# A nanobody against a Micromonosporaceae response regulatory domain

A tryptophan on a helix is the most distinctive residue of this site on a response regulatory domain-containing protein from Micromonosporaceae. Beside it runs a largely hydrophobic strand, followed by a helix bearing several charges.

Target sequence: MASRPRPLWYPAIAVTASSRIRQEVEQIEQQAGCDIDVTDSLPESRKSARRRPMIIIGTDLVGRVRKPLYCGGIVVVAALDPDDRRAIDHATRINAPHIVALPNGRQWLAAKLLQLMDSR

Starting nanobody: QVQLVESGGGSVQAGGSLRLSCAASGYISGIAYIAWFRQAPGKGDERVAVIRIKNGNTNYADSVKGRFTISQDNAKNTVYLQMNSLKPEDTALYYCASLSEASEGVLEINWGQGTQVTVSS

Co-folded model of the target and the binder:
Amino acid sequence: MASRPRPLWYPAIAVTASSRIRQEVEQIEQQAGCDIDVTDSLPESRKSARRRPMIIIGTDLVGRVRKPLYCGGIVVVAALDPDDRRAIDHATRINAPHIVALPNGRQWLAAKLLQLMDSR
Amino acid sequence: QVQLVESGGGSVQAGGSLRLSCAASGYISGIAYIAWFRQAPGKGDERVAVIRIKNGNTNYADSVKGRFTISQDNAKNTVYLQMNSLKPEDTALYYCASLSEASEGVLEINWGQGTQVTVSS
Repeated sequence: MASRPRPLWYPAIAVTASSRIRQEVEQIEQQAGCDIDVTDSLPESRKSARRRPMIIIGTDLVGRVRKPLYCGGIVVVAALDPDDRRAIDHATRINAPHIVALPNGRQWLAAKLLQLMDSR
Repeated sequence: QVQLVESGGGSVQAGGSLRLSCAASGYISGIAYIAWFRQAPGKGDERVAVIRIKNGNTNYADSVKGRFTISQDNAKNTVYLQMNSLKPEDTALYYCASLSEASEGVLEINWGQGTQVTVSS
């Protein structure tokens, strides 16, 4: 429907210190054809959040987030353990409407990122 | 996709009762769980009750066990929180959240705007 705008987004950003989540992020980059910045710094992620199509926050760090991440796009909690019962509580606290178990949800994340990059 | 509207909040004296409603609409067939959360000023969110829609199984926070009951009416697409023996510390904004499986390995959370409950001594 809408014409393809010039990109106003920074790349998506993944916030994690987990090497396993970083490996999944590399697979997501390959599947989406989009770069994803990686940091273990919450302040760094907040500085650019409004220009990010997606913030992917790992369950290894999500517990340190005390207030919503104000992303221009969407915030996703990434989990390596699909049975992490606290992930729902964390996601609610930070206004993250999606919890994605990796690797199972990798294709969804890649498709969603591409969709967001192609919109405004 | 899923819209949730809470109702039934209000003011009540300690020892009293209230029943909250969470009406769901939209893509409700995929909802796996509905939970009630509460947020008191200056505190983090607390999940007080959850119900698994498919089988009716429930779970409660220790702070509300024996006093609160979550239930569902699938014909009305509505989940209830019956709150008995209310205490001033139960004062909070109460909101419901739904958990849906959007695809394999992906959960989607939707939540409503909430309804205020105030318990005076």

The structures and the direction of every change in binding were computed, and none was checked by experiment.

At the start, the binder's CDR3 lay along the strand, with Gly105, Leu107 and Ile109 making backbone hydrogen bonds to target Ala101, Ile99 and Pro97, respectively. The binder's framework met the charged helix, where its Arg47 formed a salt bridge with target Asp89. Each mutant was built on, and compared with, the best design so far, which I call the baseline. All mutations were in the binder.

## 1. Position 53

As far as predicted binding goes, arginine in place of Ile53 was about neutral. Neither side chain at this CDR2 position made lasting contact with the target, and the baseline stood.

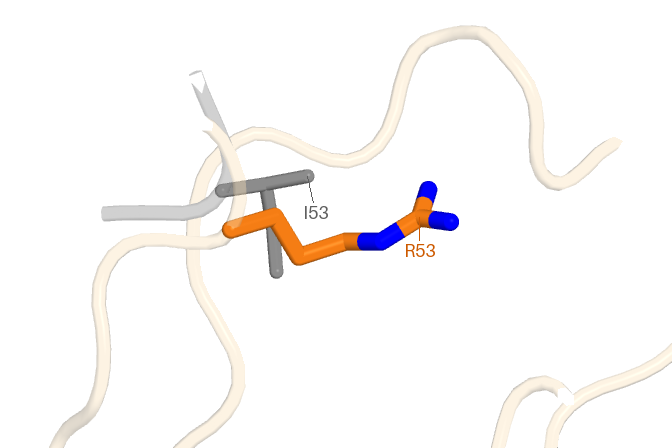
Arginine (orange) in place of Ile53 (gray), with no target residue (blue in other close-ups) near enough to draw. Dashes in these pictures mark polar contacts in a single prediction; only those that persist from model to model count as bonds in the text.

## 2. Positions 105 and 107

Given isoleucine in place of Gly105 and phenylalanine in place of Leu107, the model expected greatly diminished binding. Both original residues had paired with the target's backbone, and the mutant could not be placed reliably. The added bulk may have disrupted that pairing, though either mutation could have been responsible.

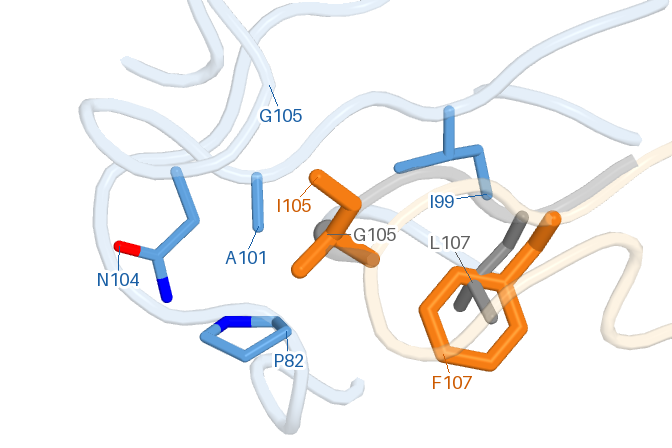
Isoleucine in place of Gly105 and phenylalanine in place of Leu107, with target Pro82, Ile99 and Ala101.

## 3. Positions 103 and 106

All told, the mutant with tryptophan in place of both Ser103 and Val106 was predicted to bind far more weakly. Binder Val106 had nestled against target Val100 and Trp108, while Ser103 only grazed that tryptophan. No convincing complex emerged, perhaps because there was no room for one or both large rings.

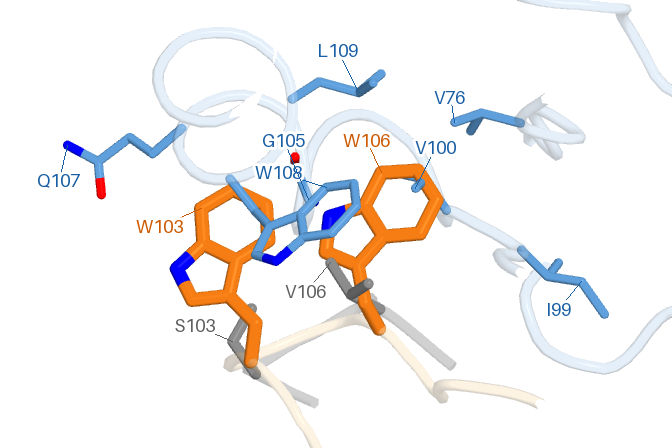
Tryptophan in place of Ser103 and Val106, overlaid on the earlier pose, with target Val100 and Trp108.

## 4. Position 105

For modelled binding, valine in place of Gly105 was severely detrimental. The glycine had hydrogen-bonded to target Ala101, and replacing it was enough to leave the binder without a dependable orientation. Glycine fits tight spaces and backbone angles that branched residues cannot, which could also explain mutant 2.

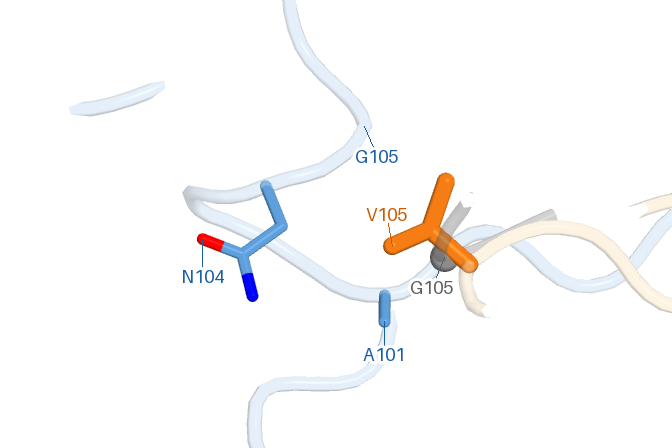
Valine in place of binder Gly105, with target Ala101, Asn104 and Gly105.

## 5. Position 104

With histidine in place of Glu104, the model expected essentially unaltered binding. The glutamate had brushed target Asn104 and Gly105. Histidine rested more fully on that asparagine, and binder Trp111 picked up target Ala96, but the extra contact brought no evident benefit.

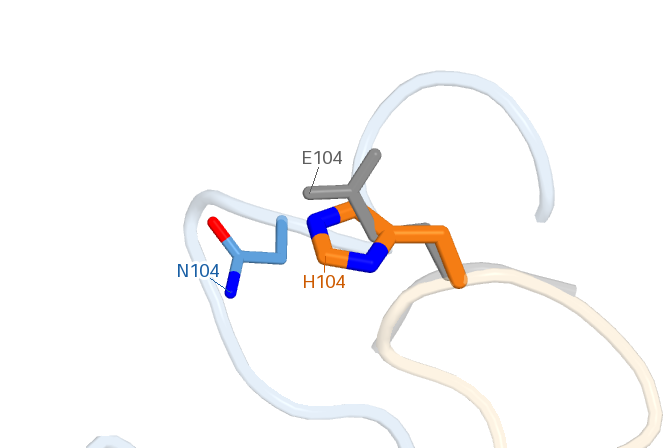
Histidine in place of Glu104, with target Asn104.

## 6. Positions 30 and 104

Overall, the mutant with arginine in place of both Gly30 and Glu104 was predicted to bind much as before. Position 30 in CDR1 stayed out of the interface, and Arg104 skimmed the same target loop as the glutamate. Charge at binder position 104 seemed to matter little.

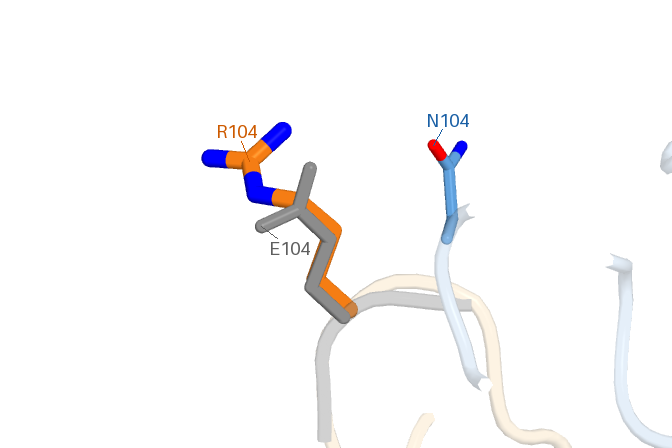
Arginine in place of Glu104, with target Asn104.

## 7. Positions 107 and 108

In terms of computed binding, glutamate in place of Leu107 with lysine in place of Glu108 was highly detrimental. The leucine had paired with target Ile99 and the original glutamate had leaned on target His98, but the mutant found no trustworthy pose. A charge beside the hydrophobic strand may have been costly, although the mutations were not separated.

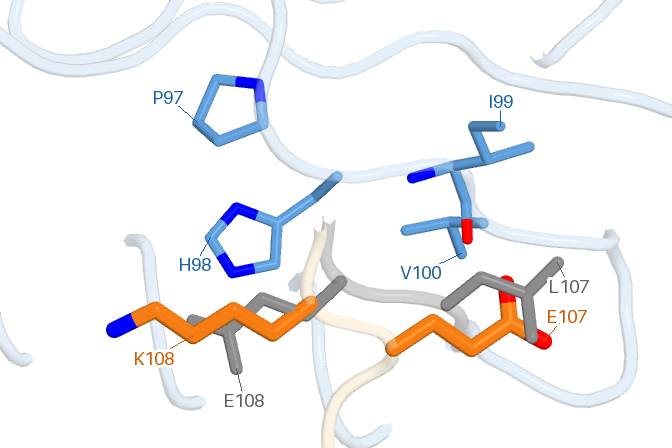
Glutamate in place of Leu107 and lysine in place of Glu108, overlaid on the earlier pose, with target Pro97 through Val100.

## 8. Positions 104 and 109

Given proline in place of Glu104 and valine in place of Ile109, the model expected improved binding, and this became the baseline. Pro104 still only grazed the target, while Val109 kept the backbone bond to target Pro97 and the packing on Pro97 and Ile99.

Elsewhere, binder Tyr33 gained a hydrogen bond to target Asp83 and contact with target Ile88, and binder Asp45 reached target Arg93. Binder Glu108 and Trp111 let go of target His98 and Pro97, respectively. Proline may have stiffened the loop, or the smaller valine may have let the binder settle differently; neither can be credited alone.

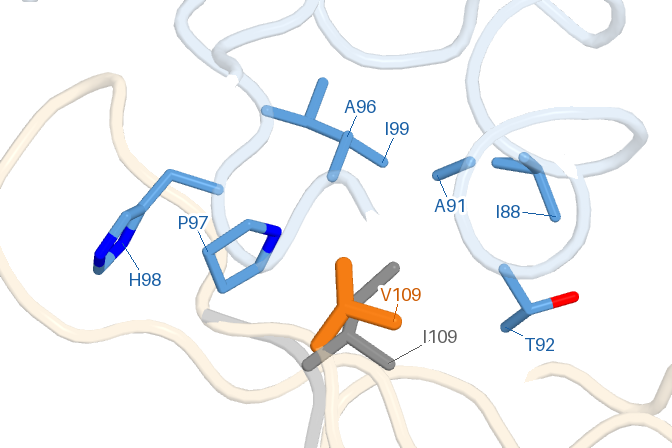
Valine in place of Ile109, with target Ile88, Thr92, Pro97 and Ile99.

## 9. Position 106

All told, the mutant with threonine in place of Val106 was predicted to bind more weakly. Threonine kept contact with target Trp108 but lost target Val100. Since it is nearly valine's shape, the likely problem was a hydroxyl in a hydrophobic spot.

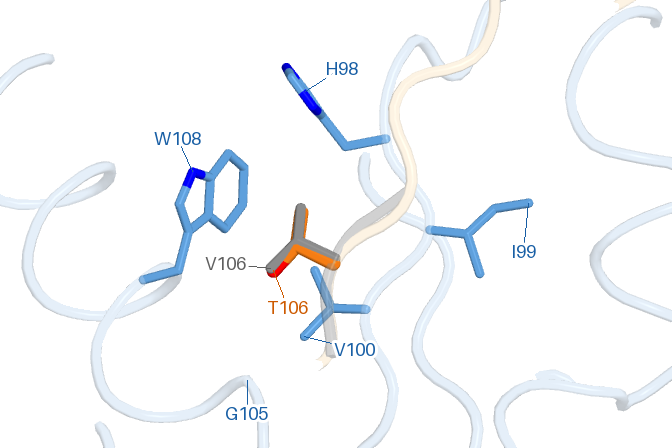
Threonine in place of Val106, with target Val100 and Trp108.

## 10. Position 107

As far as predicted binding goes, phenylalanine in place of Leu107 was detrimental. The backbone bond to target Ile99 survived, and the ring added packing against target Pro82 and Ile99. However, binder Val106 came away from target Val100, suggesting that the ring was accommodated at its neighbour's expense.

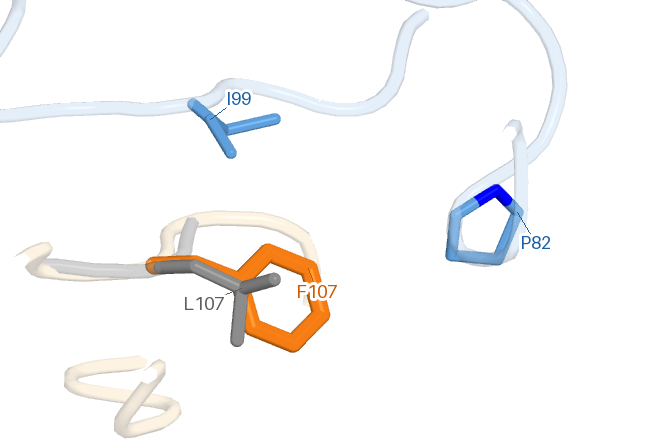
Phenylalanine in place of Leu107, with target Pro82 and Ile99.

## 11. Position 102

With isoleucine in place of Ala102, the model expected better binding, and the mutation joined the baseline. Alanine had made no lasting contact, whereas isoleucine reached target Trp108. Binder Ser103 also settled against that ring, and binder Glu108 regained target His98. Covering the indole with a larger hydrophobic side chain plausibly supplied the gain.

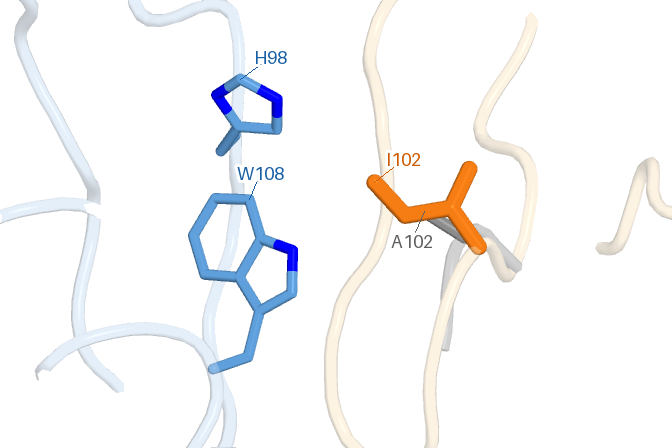
Isoleucine in place of Ala102, with target His98 and Trp108.

## 12. Position 33

On balance, the mutant with arginine in place of Tyr33 was predicted to bind less strongly. A salt bridge replaced the hydrogen bond to target Asp83, but packing on target Ile88 disappeared. Binder Phe37, Arg47 and Asn59 also lost contacts with target Thr92, Asp89 and Arg85, respectively. The charge pair apparently did not repay a looser fit along the helix.

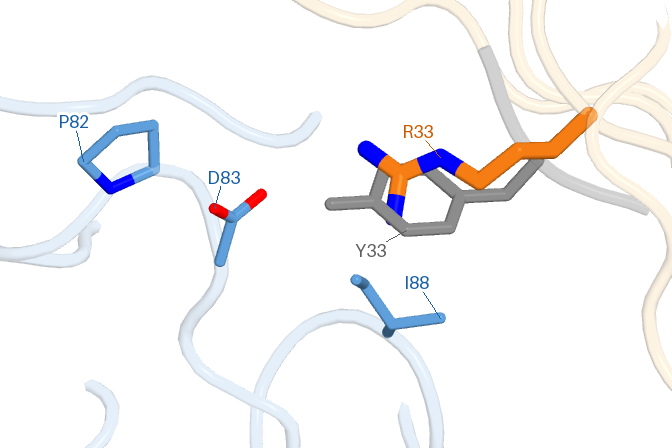
Arginine in place of Tyr33, with target Pro82, Asp83 and Ile88.

## 13. Positions 104 and 108

For modelled binding, histidine in place of Pro104 with isoleucine in place of Glu108 was strongly detrimental. Histidine lay against target Asn104, but isoleucine scarcely reached target His98, and binder Ser103 left target Trp108. Binder Trp111 regained target Pro97 and replaced binder Tyr95 as the hydrogen-bond partner of target Thr92. Histidine had been tolerated in mutant 5, which casts suspicion on the isoleucine, though losing the proline may also have mattered.

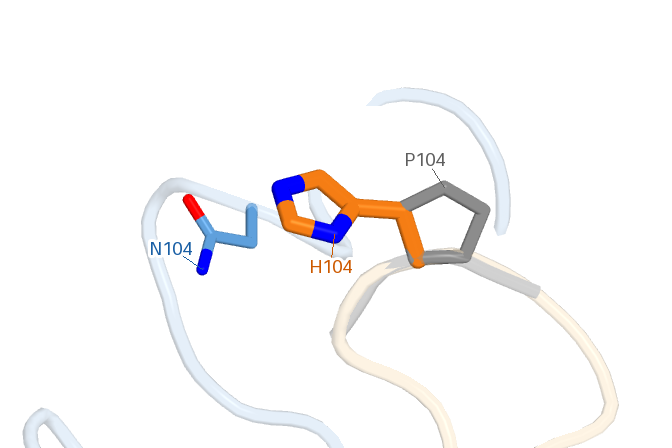
Histidine in place of Pro104, with target Asn104.

## 14. Position 57

Given alanine in place of Asn57, the model expected roughly unchanged binding. This CDR2 position had no persistent target contact before or after, so there was presumably little to lose.

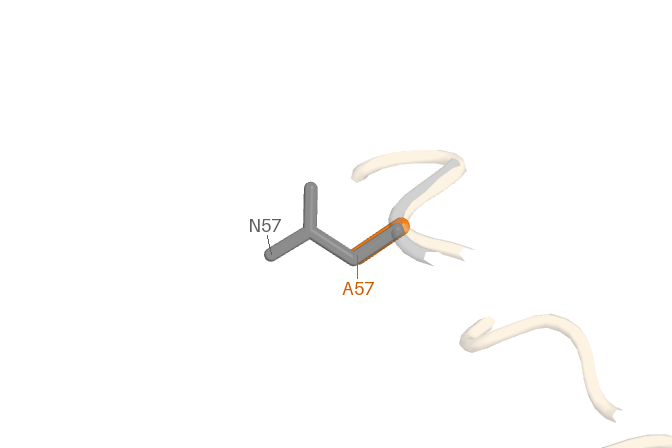
Alanine in place of Asn57, with no target residue near enough to draw.

## 15. Position 103

All told, the mutant with alanine in place of Ser103 was predicted to bind about the same, and the baseline kept serine. Alanine still touched target Trp108, so the hydroxyl appeared dispensable. The hydrogen bond from binder Asn59 to target Arg85 vanished without obvious cost.

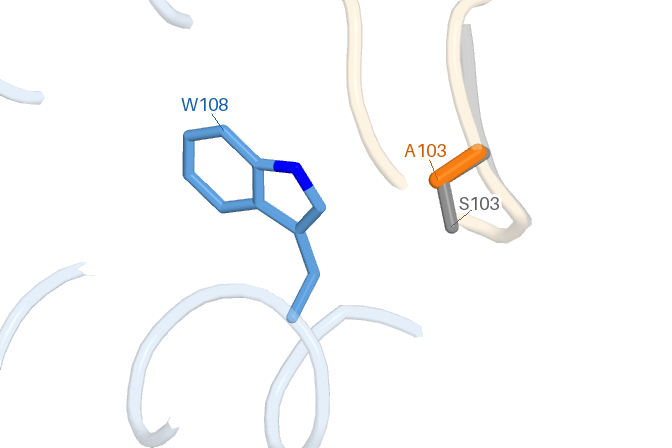
Alanine in place of Ser103, with target Trp108.

## 16. Position 107

In terms of computed binding, serine in place of Leu107 was detrimental. The backbone bond to target Ile99 held, and binder Trp111 gained contacts with target Thr92 and Asn95. However, binder Tyr33 lost target Asp83 and Ile88, and binder Asn59 lost target Arg85. Leucine's moderate hydrophobic bulk may have helped seat the binder against the helix.

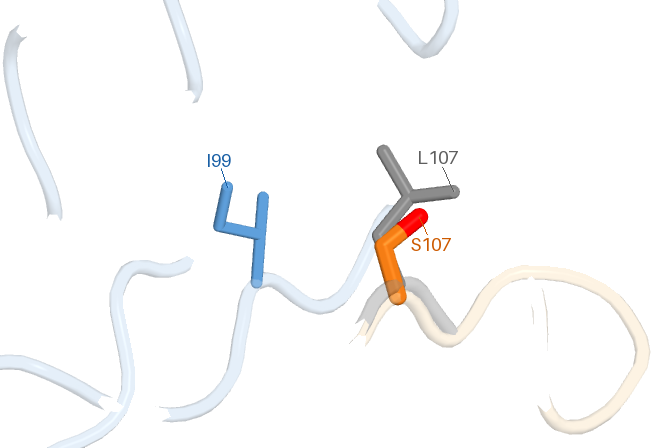
Serine in place of Leu107, with target Ile99.

## 17. Position 99

With phenylalanine in place of Leu99, the model expected improved binding, and the mutation was kept. Like leucine, the ring touched target Ile88 and Ile99, probably filling the space between helix and strand more completely. Binder Leu107 gained packing on target Ile99, and binder Trp111 on target Asn95. Binder Tyr33 gave up its bond to target Asp83, and binder Phe37 its contact with target Thr92.

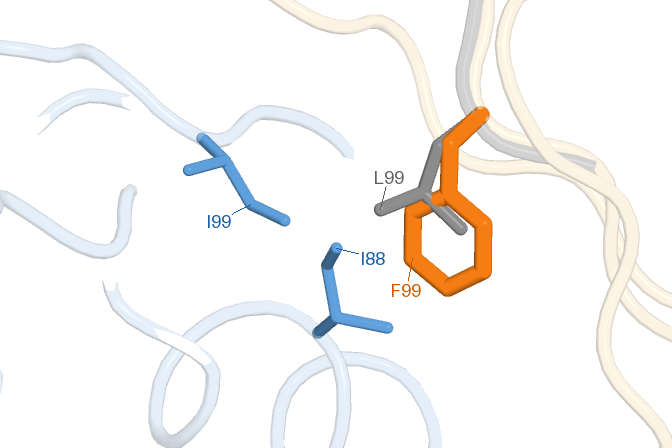
Phenylalanine in place of Leu99, with target Ile88 and Ile99.

## The final design

Mutant 17 was the best overall, carrying Phe99, Ile102, Pro104 and Val109, all in CDR3. It was predicted to bind far better than the starting nanobody, and its interface was modelled with confidence.

Final sequence: QVQLVESGGGSVQAGGSLRLSCAASGYISGIAYIAWFRQAPGKGDERVAVIRIKNGNTNYADSVKGRFTISQDNAKNTVYLQMNSLKPEDTALYYCASFSEISPGVLEVNWGQGTQVTVSS

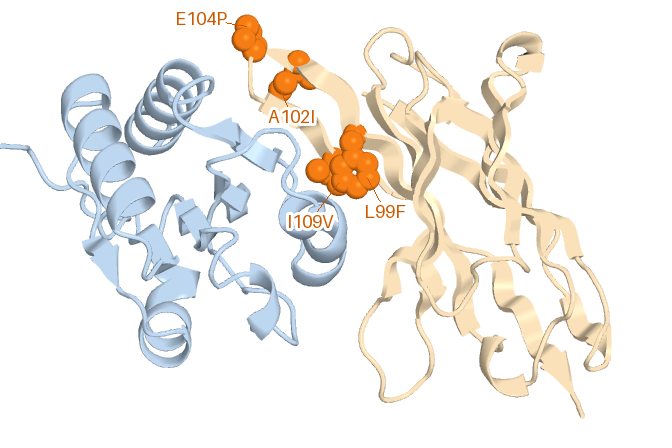
The final complex, with the target pale blue, the binder pale orange and the mutated side chains as orange spheres.

## What this target wants

The predictions favor a CDR3 that pairs with the target strand through the backbone of binder positions 105, 107 and 109. Along that stretch they favor glycine at 105, nonpolar valine at 106 and leucine at 107. Valine at 109 and proline at 104 were supported as a pair, while glutamate at 108 is the cautious choice, having been replaced only in double mutants.

On either side, they favor hydrophobic coverage: isoleucine at binder position 102 against target Trp108, and phenylalanine at 99 between target Ile88 and Ile99. Along the charged helix, the best design retained binder Tyr33, Arg47 and Tyr95 against target Ile88, Asp89 and Thr92, respectively.

In the binder, the predictions argue against branching at 105, polarity at 106, an aromatic or small polar residue at 107, paired tryptophans at 103 and 106, and trading Tyr33's packing for a salt bridge.